Nanobody design against chloroplast translation initiation factor IF-1

Target, chloroplastic translation initiation factor IF-1: MEKQNLIDMEGVVTESLPNAMFRVCLDNGCQVLTHISGKIRRNYIRILPGDRVKVELSPYDLTKGRITYRLRTKSSNP

Starting nanobody (VHH): QVQLVESGGGLVQAGGSLRLSCAASGSLASMNMVGWYRQAPGKQRDFLAVISNRGITYYADSVKGRFTISRDNAKNTAYLQMNSLKVEDTAVYYCAAFRSGSGSSSYWGQGTQVTVSS

This is the structural model for those sequences.
């Protein structure tokens, strides 16, 4: 669980799923299944398809990760 | 189902180089990401590097500039080129392959020992 073992990548959200989960297409071309971090949830940050996000991948399962930042929203969100 | 077998480990002097191979029994091309990890006795397994099926790489800071990951889908093999080896690089090295999408899968090799002597 130490931060030095986390893998940080950027990508674009491709799909919203139930229970605050999202598919993200990472810049390396791979889709991963993510959930939002507590920070995202506590700050009421809305994640939508098209948004650019930072993802922390599990070092033990690179197909799963956690959205930690919304870097850029591409749509005309209110 | 994919099986992974690492090879190329051994004893090497500090400052030396070593190339590890990861041969897949199934299609490596179908794996979205292939990665290398290591684990020293009594320590957590460390991520080292990953390469996507598009050839885009990502490295842990501890090995950036010294290690190079590559894959050769025609040979169904991934590689880790390790240069400027240090005693601290002594560990069991594992290859892993990940298929992402709607049904994710992960596969791990049994590991190959690398020992760096001073």
């Amino acid at each position: 669980m130490e931060k030095q073992n986390l893998i940080d990548m950027e990508g674009v959200v491709t799909e919203s799923l139930p229970n605050a989960m999202f598919r993200v297409c990472l810049d390396n071309g791979c889709q991963v299944l993510t959930h939002i971090s507590g920070k995202i949830r506590r700050n009421y940050i809305r994640i939508l398809p098209g948004d650019r996000v930072k993802v922390e991948l599990s070092p033990y399962d690179l197909t799963k990760g956690r959205i930690t930042y919304r870097l850029r929203t591409k749509s005309s969100n209110p | 189902q994919v099986q992974l077998v690492e090879s190329g480990g051994g004893l090497v002097q500090a400052g030396g180089s070593l190339r590890l191979s990861c041969a897949a029994s199934g299609s490596l091309a179908s794996m979205n990401m292939v990665g290398w990890y290591r684990q020293a006795p009594g320590k957590q397994r460390d991520f080292l590097a990953v390469i996507s099926n598009r050839g885009i790489t990502y490295y842990a800071d501890s090995v950036k500039g010294r290690f190079t990951i590559s894959r050769d889908n025609a040979k169904n093999t991934a590689y880790l080129q390790m240069n400027s080896l240090k005693v601290e690089d002594t560990a069991v090295y594992y290859c892993a392959a990940f298929r992402s999408g709607s049904g994710s899968s992960s596969y791990w090799g049994q590991g190959t020992q690398v020992t760096v002597s001073s």

The site on the target comprises strand residues I7, D8, M9, L26, G29, C30, Q31, V32 and L57, and loop residues N5, L6, N28, P59, Y60, D61, L62 and T63. It offers hydrophobic side chains mixed with polar groups and accessible backbone. Nanobody residues are numbered sequentially along the chain.

Every structure and binding effect described here is predicted by computation, and none is measured. Each mutant is made from, and compared with, the best design so far, called the reference. The starting nanobody is the first reference.

Mutant 1. M33->Y, Y58->R and R99->Y vs. the reference: weaker predicted binding. In the reference, M33 of CDR1 lies against target C30 and L62, and R99 of CDR3 only grazes target T63. Y58 of CDR2 covers target I7, D8 and M9 and hydrogen-bonds to the D8 backbone. The mutant cannot be placed reliably on the target. Losing the methionine's flexibility or the ring at 58 could be responsible, but the effects cannot be separated.

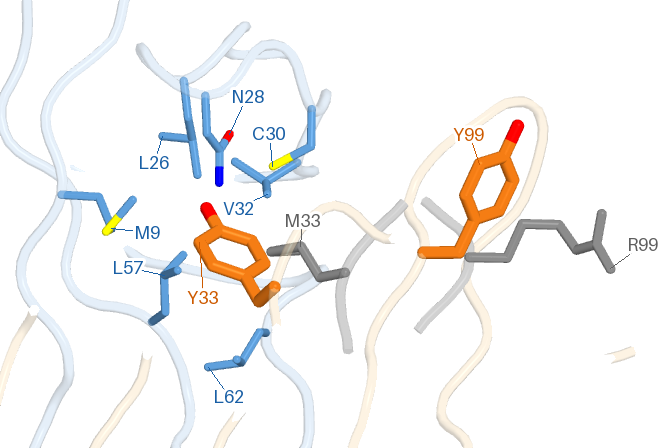
M33->Y and R99->Y near target C30, V32 and L62, with old side chains in gray, new ones in orange and target residues in blue. Throughout, dashed lines are the polar contacts of just the one model drawn; the text follows the consensus of the predictions, so the two can differ.

Mutant 2. Binding-wise, the S100->Q variant is predicted to be impaired. S100 in CDR3 hydrogen-bonds to the backbone of target Q31 and rests against target T63. Glutamine is also polar but holds its bonding groups farther out, so it may be unable to reproduce that short link. Its own contacts remain uncertain.

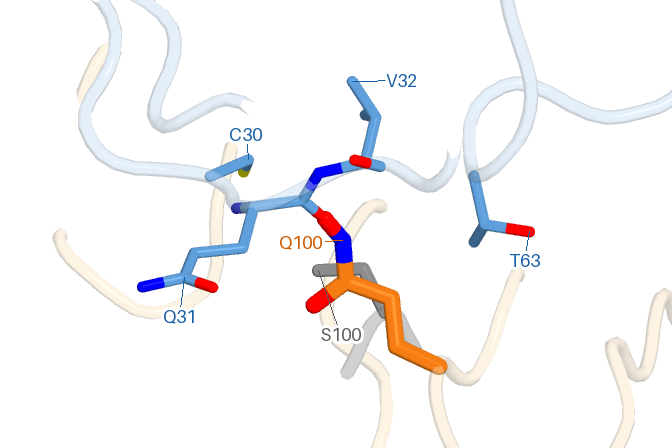
S100->Q with target C30, Q31, V32 and T63.

Mutant 3. Modeling suggests that, upon S102->F, S104->T and S105->T, the binder loses much of its affinity for the target. Of these CDR3 serines, S104 touches and hydrogen-bonds to target T63, S105 just brushes it, and S102 has no lasting contact. No dependable complex emerges. Threonine keeps the hydroxyl, but branching and added bulk may together reshape the loop.

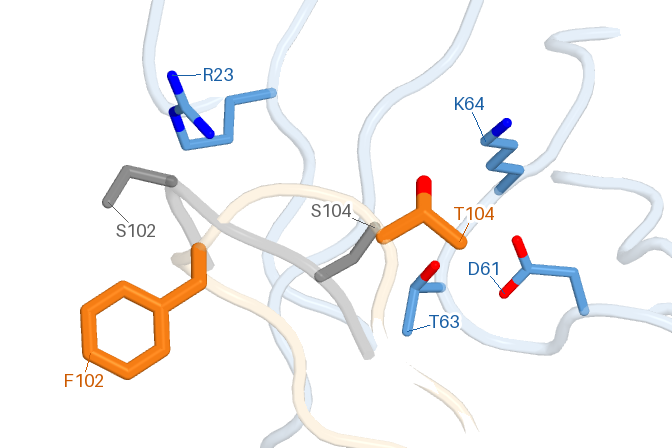
S104->T and S102->F near target D61, T63 and K64.

Mutant 4. Predicted effect on affinity, R54->E, R99->P and S100->Y: detrimental. R54 of CDR2 normally lies over target G29, and S100 bonds to the target Q31 backbone. The mutant reverses the charge at 54, constrains the backbone at 99 and replaces that serine with a large ring. Its binding mode is unresolved, and any of these could contribute.

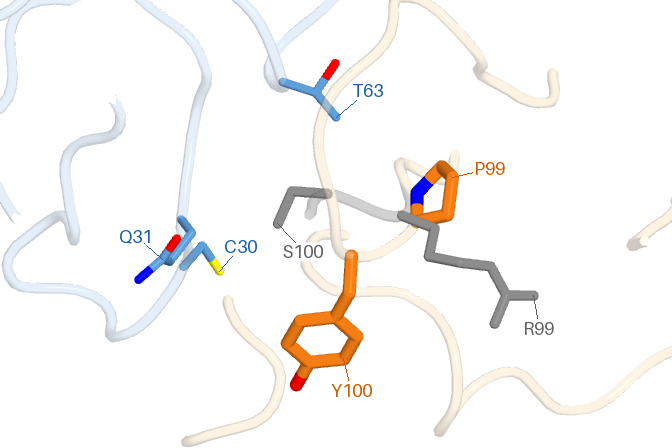
S100->Y and R99->P, laid onto the reference pose, near target C30, Q31 and T63.

Mutant 5. Our calculations indicate that M33->G strongly disfavors complex formation with the target. Glycine removes the whole side chain that meets target C30 and L62, and it loosens the backbone. Although the mutant's position on the target is uncertain, this single replacement suggests that the methionine supplies important hydrophobic filling.

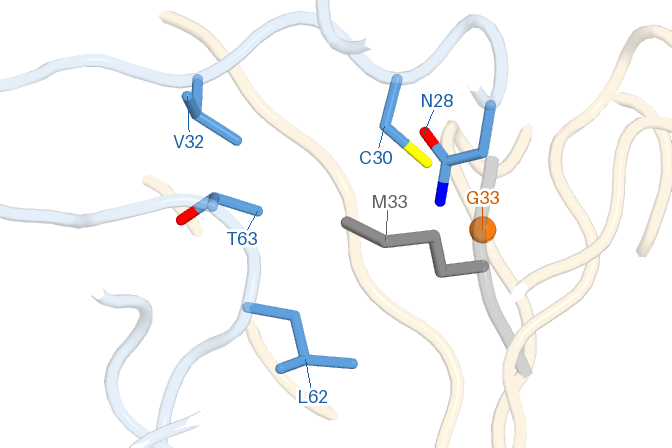
M33->G with target C30, V32 and L62.

Mutant 6. Here R54->L, F98->R and G101->Y are examined. Predicted binding to the target is greatly diminished by them. In the reference, F98 of CDR3 leans on target D61 and L62, R54 meets target G29, and G101 skims target Q31. Arginine at 98 could in principle pair with the aspartate, but no convincing complex forms. Loss of the aromatic ring and loss of glycine's flexibility are both plausible causes.

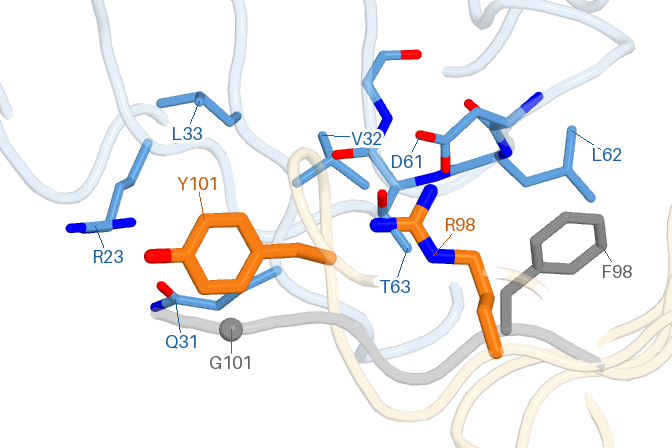
F98->R and G101->Y, laid onto the reference pose, near target Q31, D61, L62 and T63.

Mutant 7. F98->M vs. the reference: weaker in the model. Methionine stays hydrophobic, yet the mutant has no well-defined placement. The surface at target D61 and L62 probably favors the broad, rigid phenyl ring over a flexible chain, which would also fit the arginine in mutant 6.

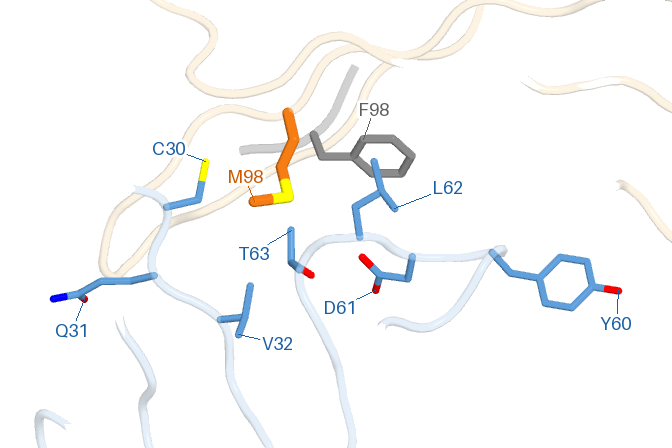
F98->M with target Y60, D61, L62 and T63.

Mutant 8. The variant with N32->D, R54->K and S100->R is severely impaired in predicted binding. It puts a negative charge on the CDR1 residue beside target C30, shortens the basic side chain over target G29, and exchanges the serine bonded to target Q31 for a long, charged residue. Without a trustworthy model of the complex, the loss cannot be assigned to any one of them.

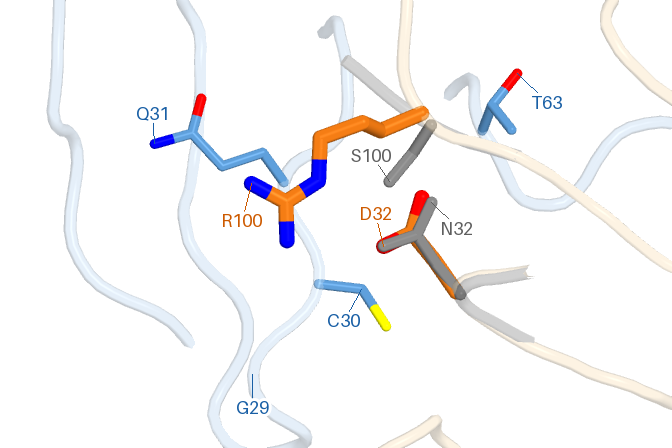
S100->R and N32->D, laid onto the reference pose, near target G29, C30 and Q31.

Mutant 9. Modeling suggests that, upon S106->N, the binder gains affinity for the target. The CDR3 serine makes no persistent contact, whereas asparagine just reaches target Y60 and D61. Its longer side chain and amide may suit this polar edge, although such light contact explains the gain only in part. This mutant becomes the reference, and N106 is carried forward.

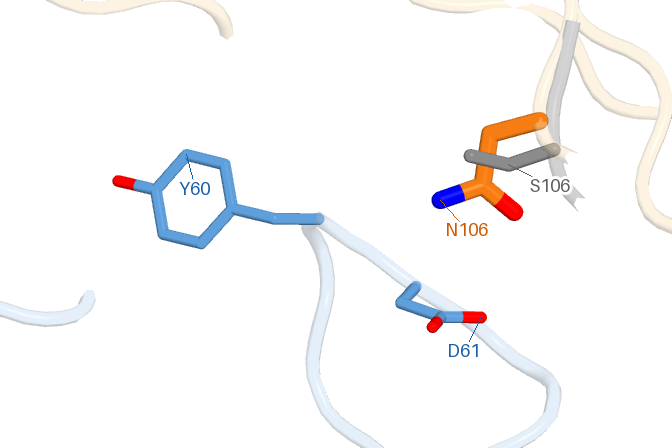
S106->N with target Y60 and D61.

Mutant 10. Expected effect on affinity, S100->H: detrimental. Histidine gives up the serine's hydrogen bond to the target Q31 backbone, bonds instead to the target L62 backbone, and sits against L62 and T63. Nanobody framework residue R45 also gains contact with target Y60, including a backbone hydrogen bond. The exchange evidently does not pay in this design, for reasons the contacts leave unclear.

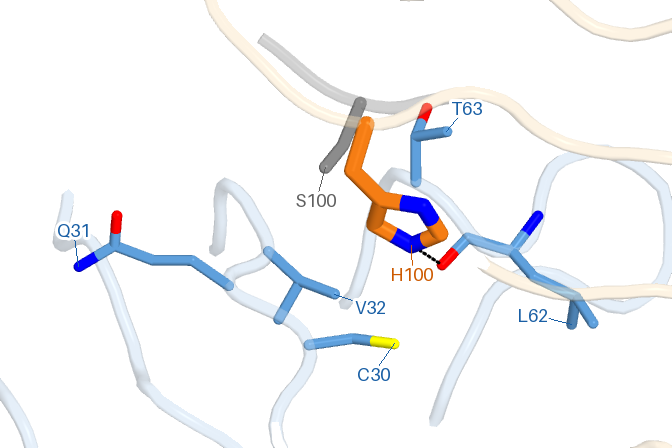
S100->H with target Q31, L62 and T63.

Mutant 11. Our calculations indicate that S100->Y strongly disfavors complex formation. This replacement, part of mutant 4, now stands alone and again gives no reliable complex. Tyrosine is longer than histidine and may find no room where serine sits between target Q31 and T63.

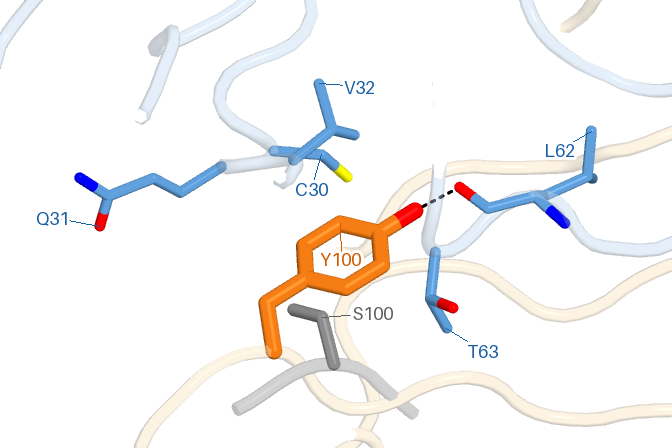
S100->Y with target Q31, V32, L62 and T63.

Mutant 12. Here Y58->L is examined. Modeled binding is sharply diminished by it. In the current reference, Y58 hydrogen-bonds to the backbone of target L6 and D8 while lying across I7 and M9. Leucine offers neither a hydroxyl nor a flat ring, and the mutant's placement is uncertain. Together with the arginine in mutant 1, this suggests that the strand favors tyrosine's combination of the two.

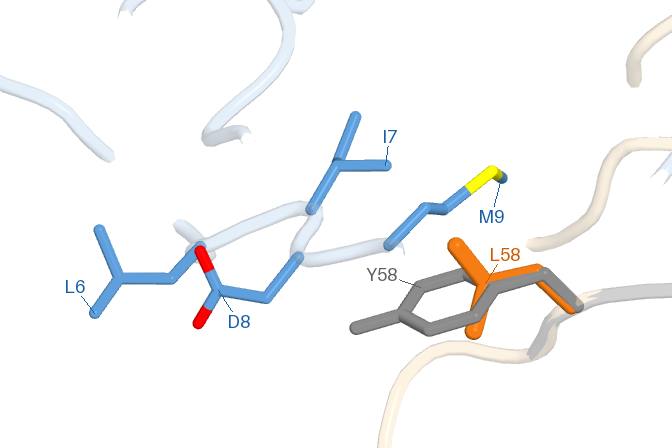
Y58->L, laid onto the reference pose, with target L6, I7, D8 and M9.

Mutant 13. N32->F vs. the reference: much weaker predicted binding. N32 now makes only marginal contact with target C30, so lost contact hardly explains the result. The model cannot settle on a complex, and the ring may crowd the interface or disturb CDR1.

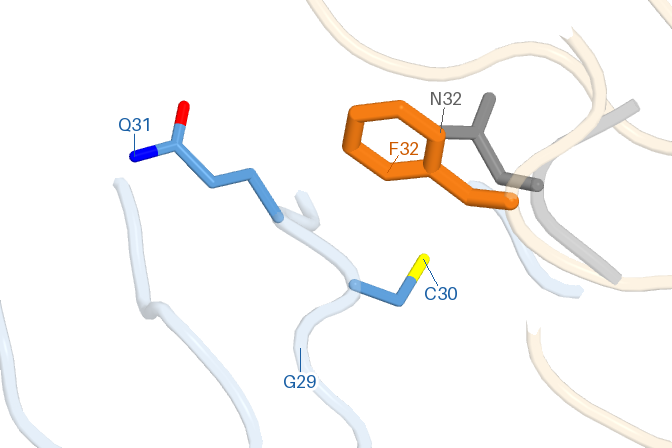
N32->F with target G29, C30 and Q31.

Mutant 14. Binding-wise, the V50->Y variant is predicted to be badly impaired. V50 of CDR2 makes a compact hydrophobic contact with target L62, which nanobody M33 and F98 also touch. No credible arrangement is found for the mutant, probably because tyrosine overfills this shared space.

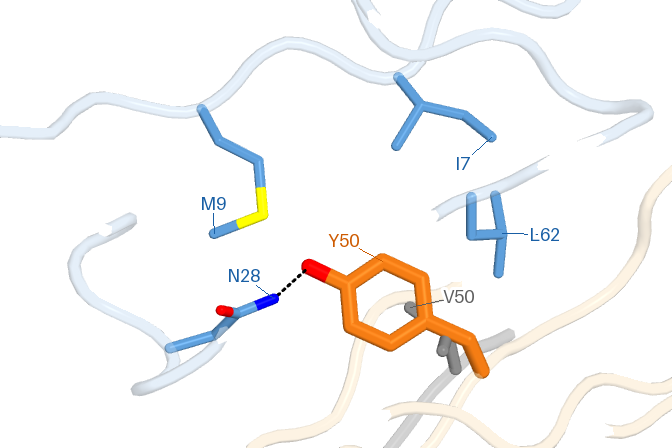
V50->Y with target I7, M9, N28 and L62.

Mutant 15. Modeling suggests that, upon N53->H, the binder gains affinity for the target. The CDR2 asparagine has no stable target contact, while histidine settles against target G29 and C30. Glycine leaves its backbone exposed, which plausibly gives a flat ring a surface to lie on. This mutant, carrying H53 and N106, becomes the reference.

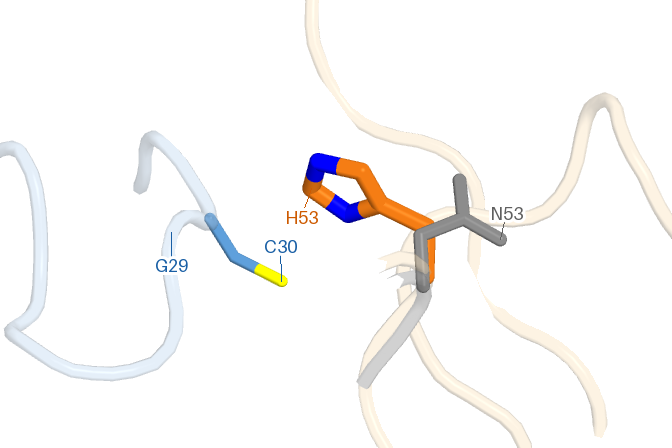
N53->H with target G29 and C30.

Mutant 16. Predicted effect on affinity, S52->D, I56->L and S100->A: strongly detrimental. In CDR2, S52 hydrogen-bonds to the backbone of target N28, and I56 flanks the same residue. Aspartate brings a charge and cannot normally donate a hydrogen bond, leucine shifts the branching, and alanine removes the hydroxyl from the position bonded to target Q31. Lost backbone bonds are a reasonable explanation, but the complex is too uncertain to confirm it.

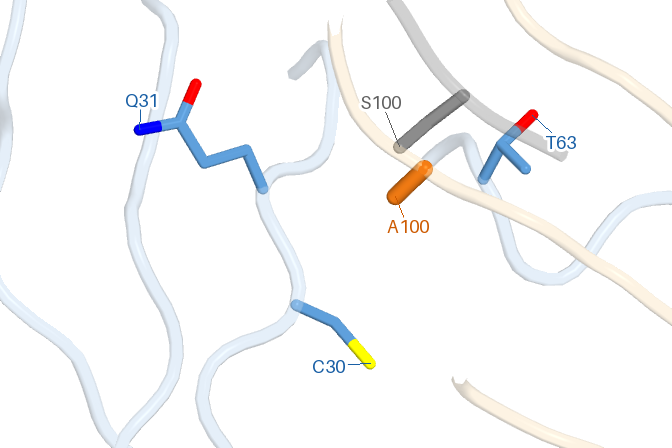
S100->A with target C30, Q31 and T63.

Mutant 17. Our calculations indicate that S100->H, S102->P and S105->A together favor complex formation. As in mutant 10, H100 trades the target Q31 backbone bond for one to L62, and nanobody R45 gains a backbone hydrogen bond with target Y60. This time the ring reaches target C30 and V32 as well as L62 and T63. P102 stays clear of the target, and A105 only grazes target T63. They may shape CDR3 so that the histidine seats more fully, but H53 is also new since mutant 10, so no single replacement earns the credit. All three enter the reference.

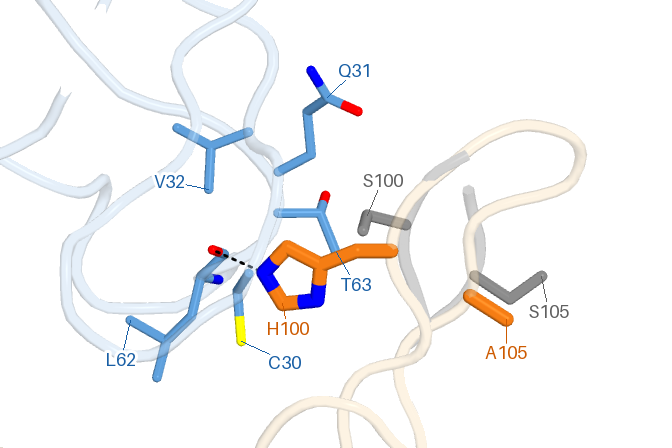
S100->H and S105->A near target C30, V32, L62 and T63.

Mutant 18. Here I56->V is examined. Predicted binding is essentially unaffected by it. Valine keeps the contact with target N28, suggesting that isoleucine's extra carbon adds little. Nanobody Y58 loses its close contact with target D8 at no evident cost. The reference retains I56.

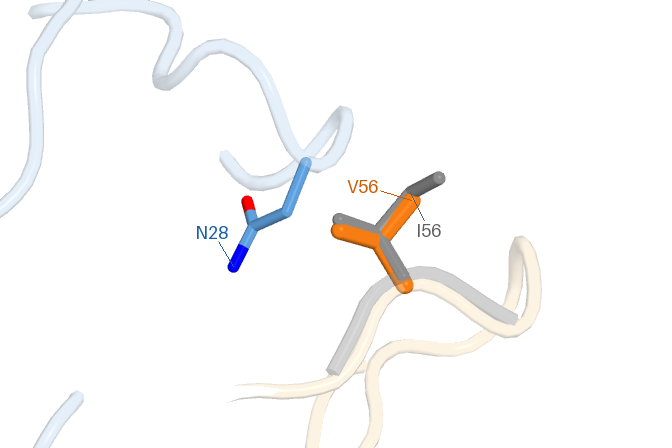
I56->V with target N28.

The best design overall is mutant 17, which carries N53->H, S100->H, S102->P, S105->A and S106->N. Its predicted binding is far better than that of the starting nanobody, and its interface is modeled with confidence. In this complex, N106 hydrogen-bonds to target D61, and framework W108 rests against target Y60.

Final nanobody: QVQLVESGGGLVQAGGSLRLSCAASGSLASMNMVGWYRQAPGKQRDFLAVISHRGITYYADSVKGRFTISRDNAKNTAYLQMNSLKVEDTAVYYCAAFRHGPGSANYWGQGTQVTVSS

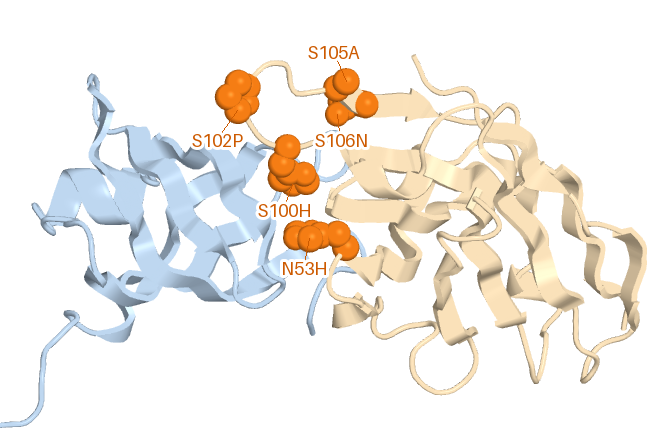
The whole final complex, with the target in pale blue, the binder in pale orange and side chains that differ from the start as orange spheres.

The predictions favor a binder that surrounds target L62 with well-fitted hydrophobic side chains: methionine at 33, a compact valine at 50 and an aromatic ring at 98. Along target I7 to M9, they favor tyrosine at 58 for both its ring and its backbone hydrogen bonding. Nanobody F47 against target I7, Y37 bonded to the target P59 backbone and S52 bonded to the target N28 backbone complete this core, although none is tested alone.

At the edges, the models favor histidine at 53 over target G29 and C30, asparagine at 106 beside target D61, and either isoleucine or valine at 56. Position 100 depends on its surroundings. Serine outperforms each single replacement tried, while histidine is favored in a design that also carries H53, P102 and A105.

The predictions argue against stripping the side chain from 33, removing the ring at 58 or 98, placing a large aromatic residue at 32 or 50, and putting glutamine or tyrosine at 100. New or reversed charges appear only in combinations, all predicted to bind more weakly, so their individual effects remain unknown.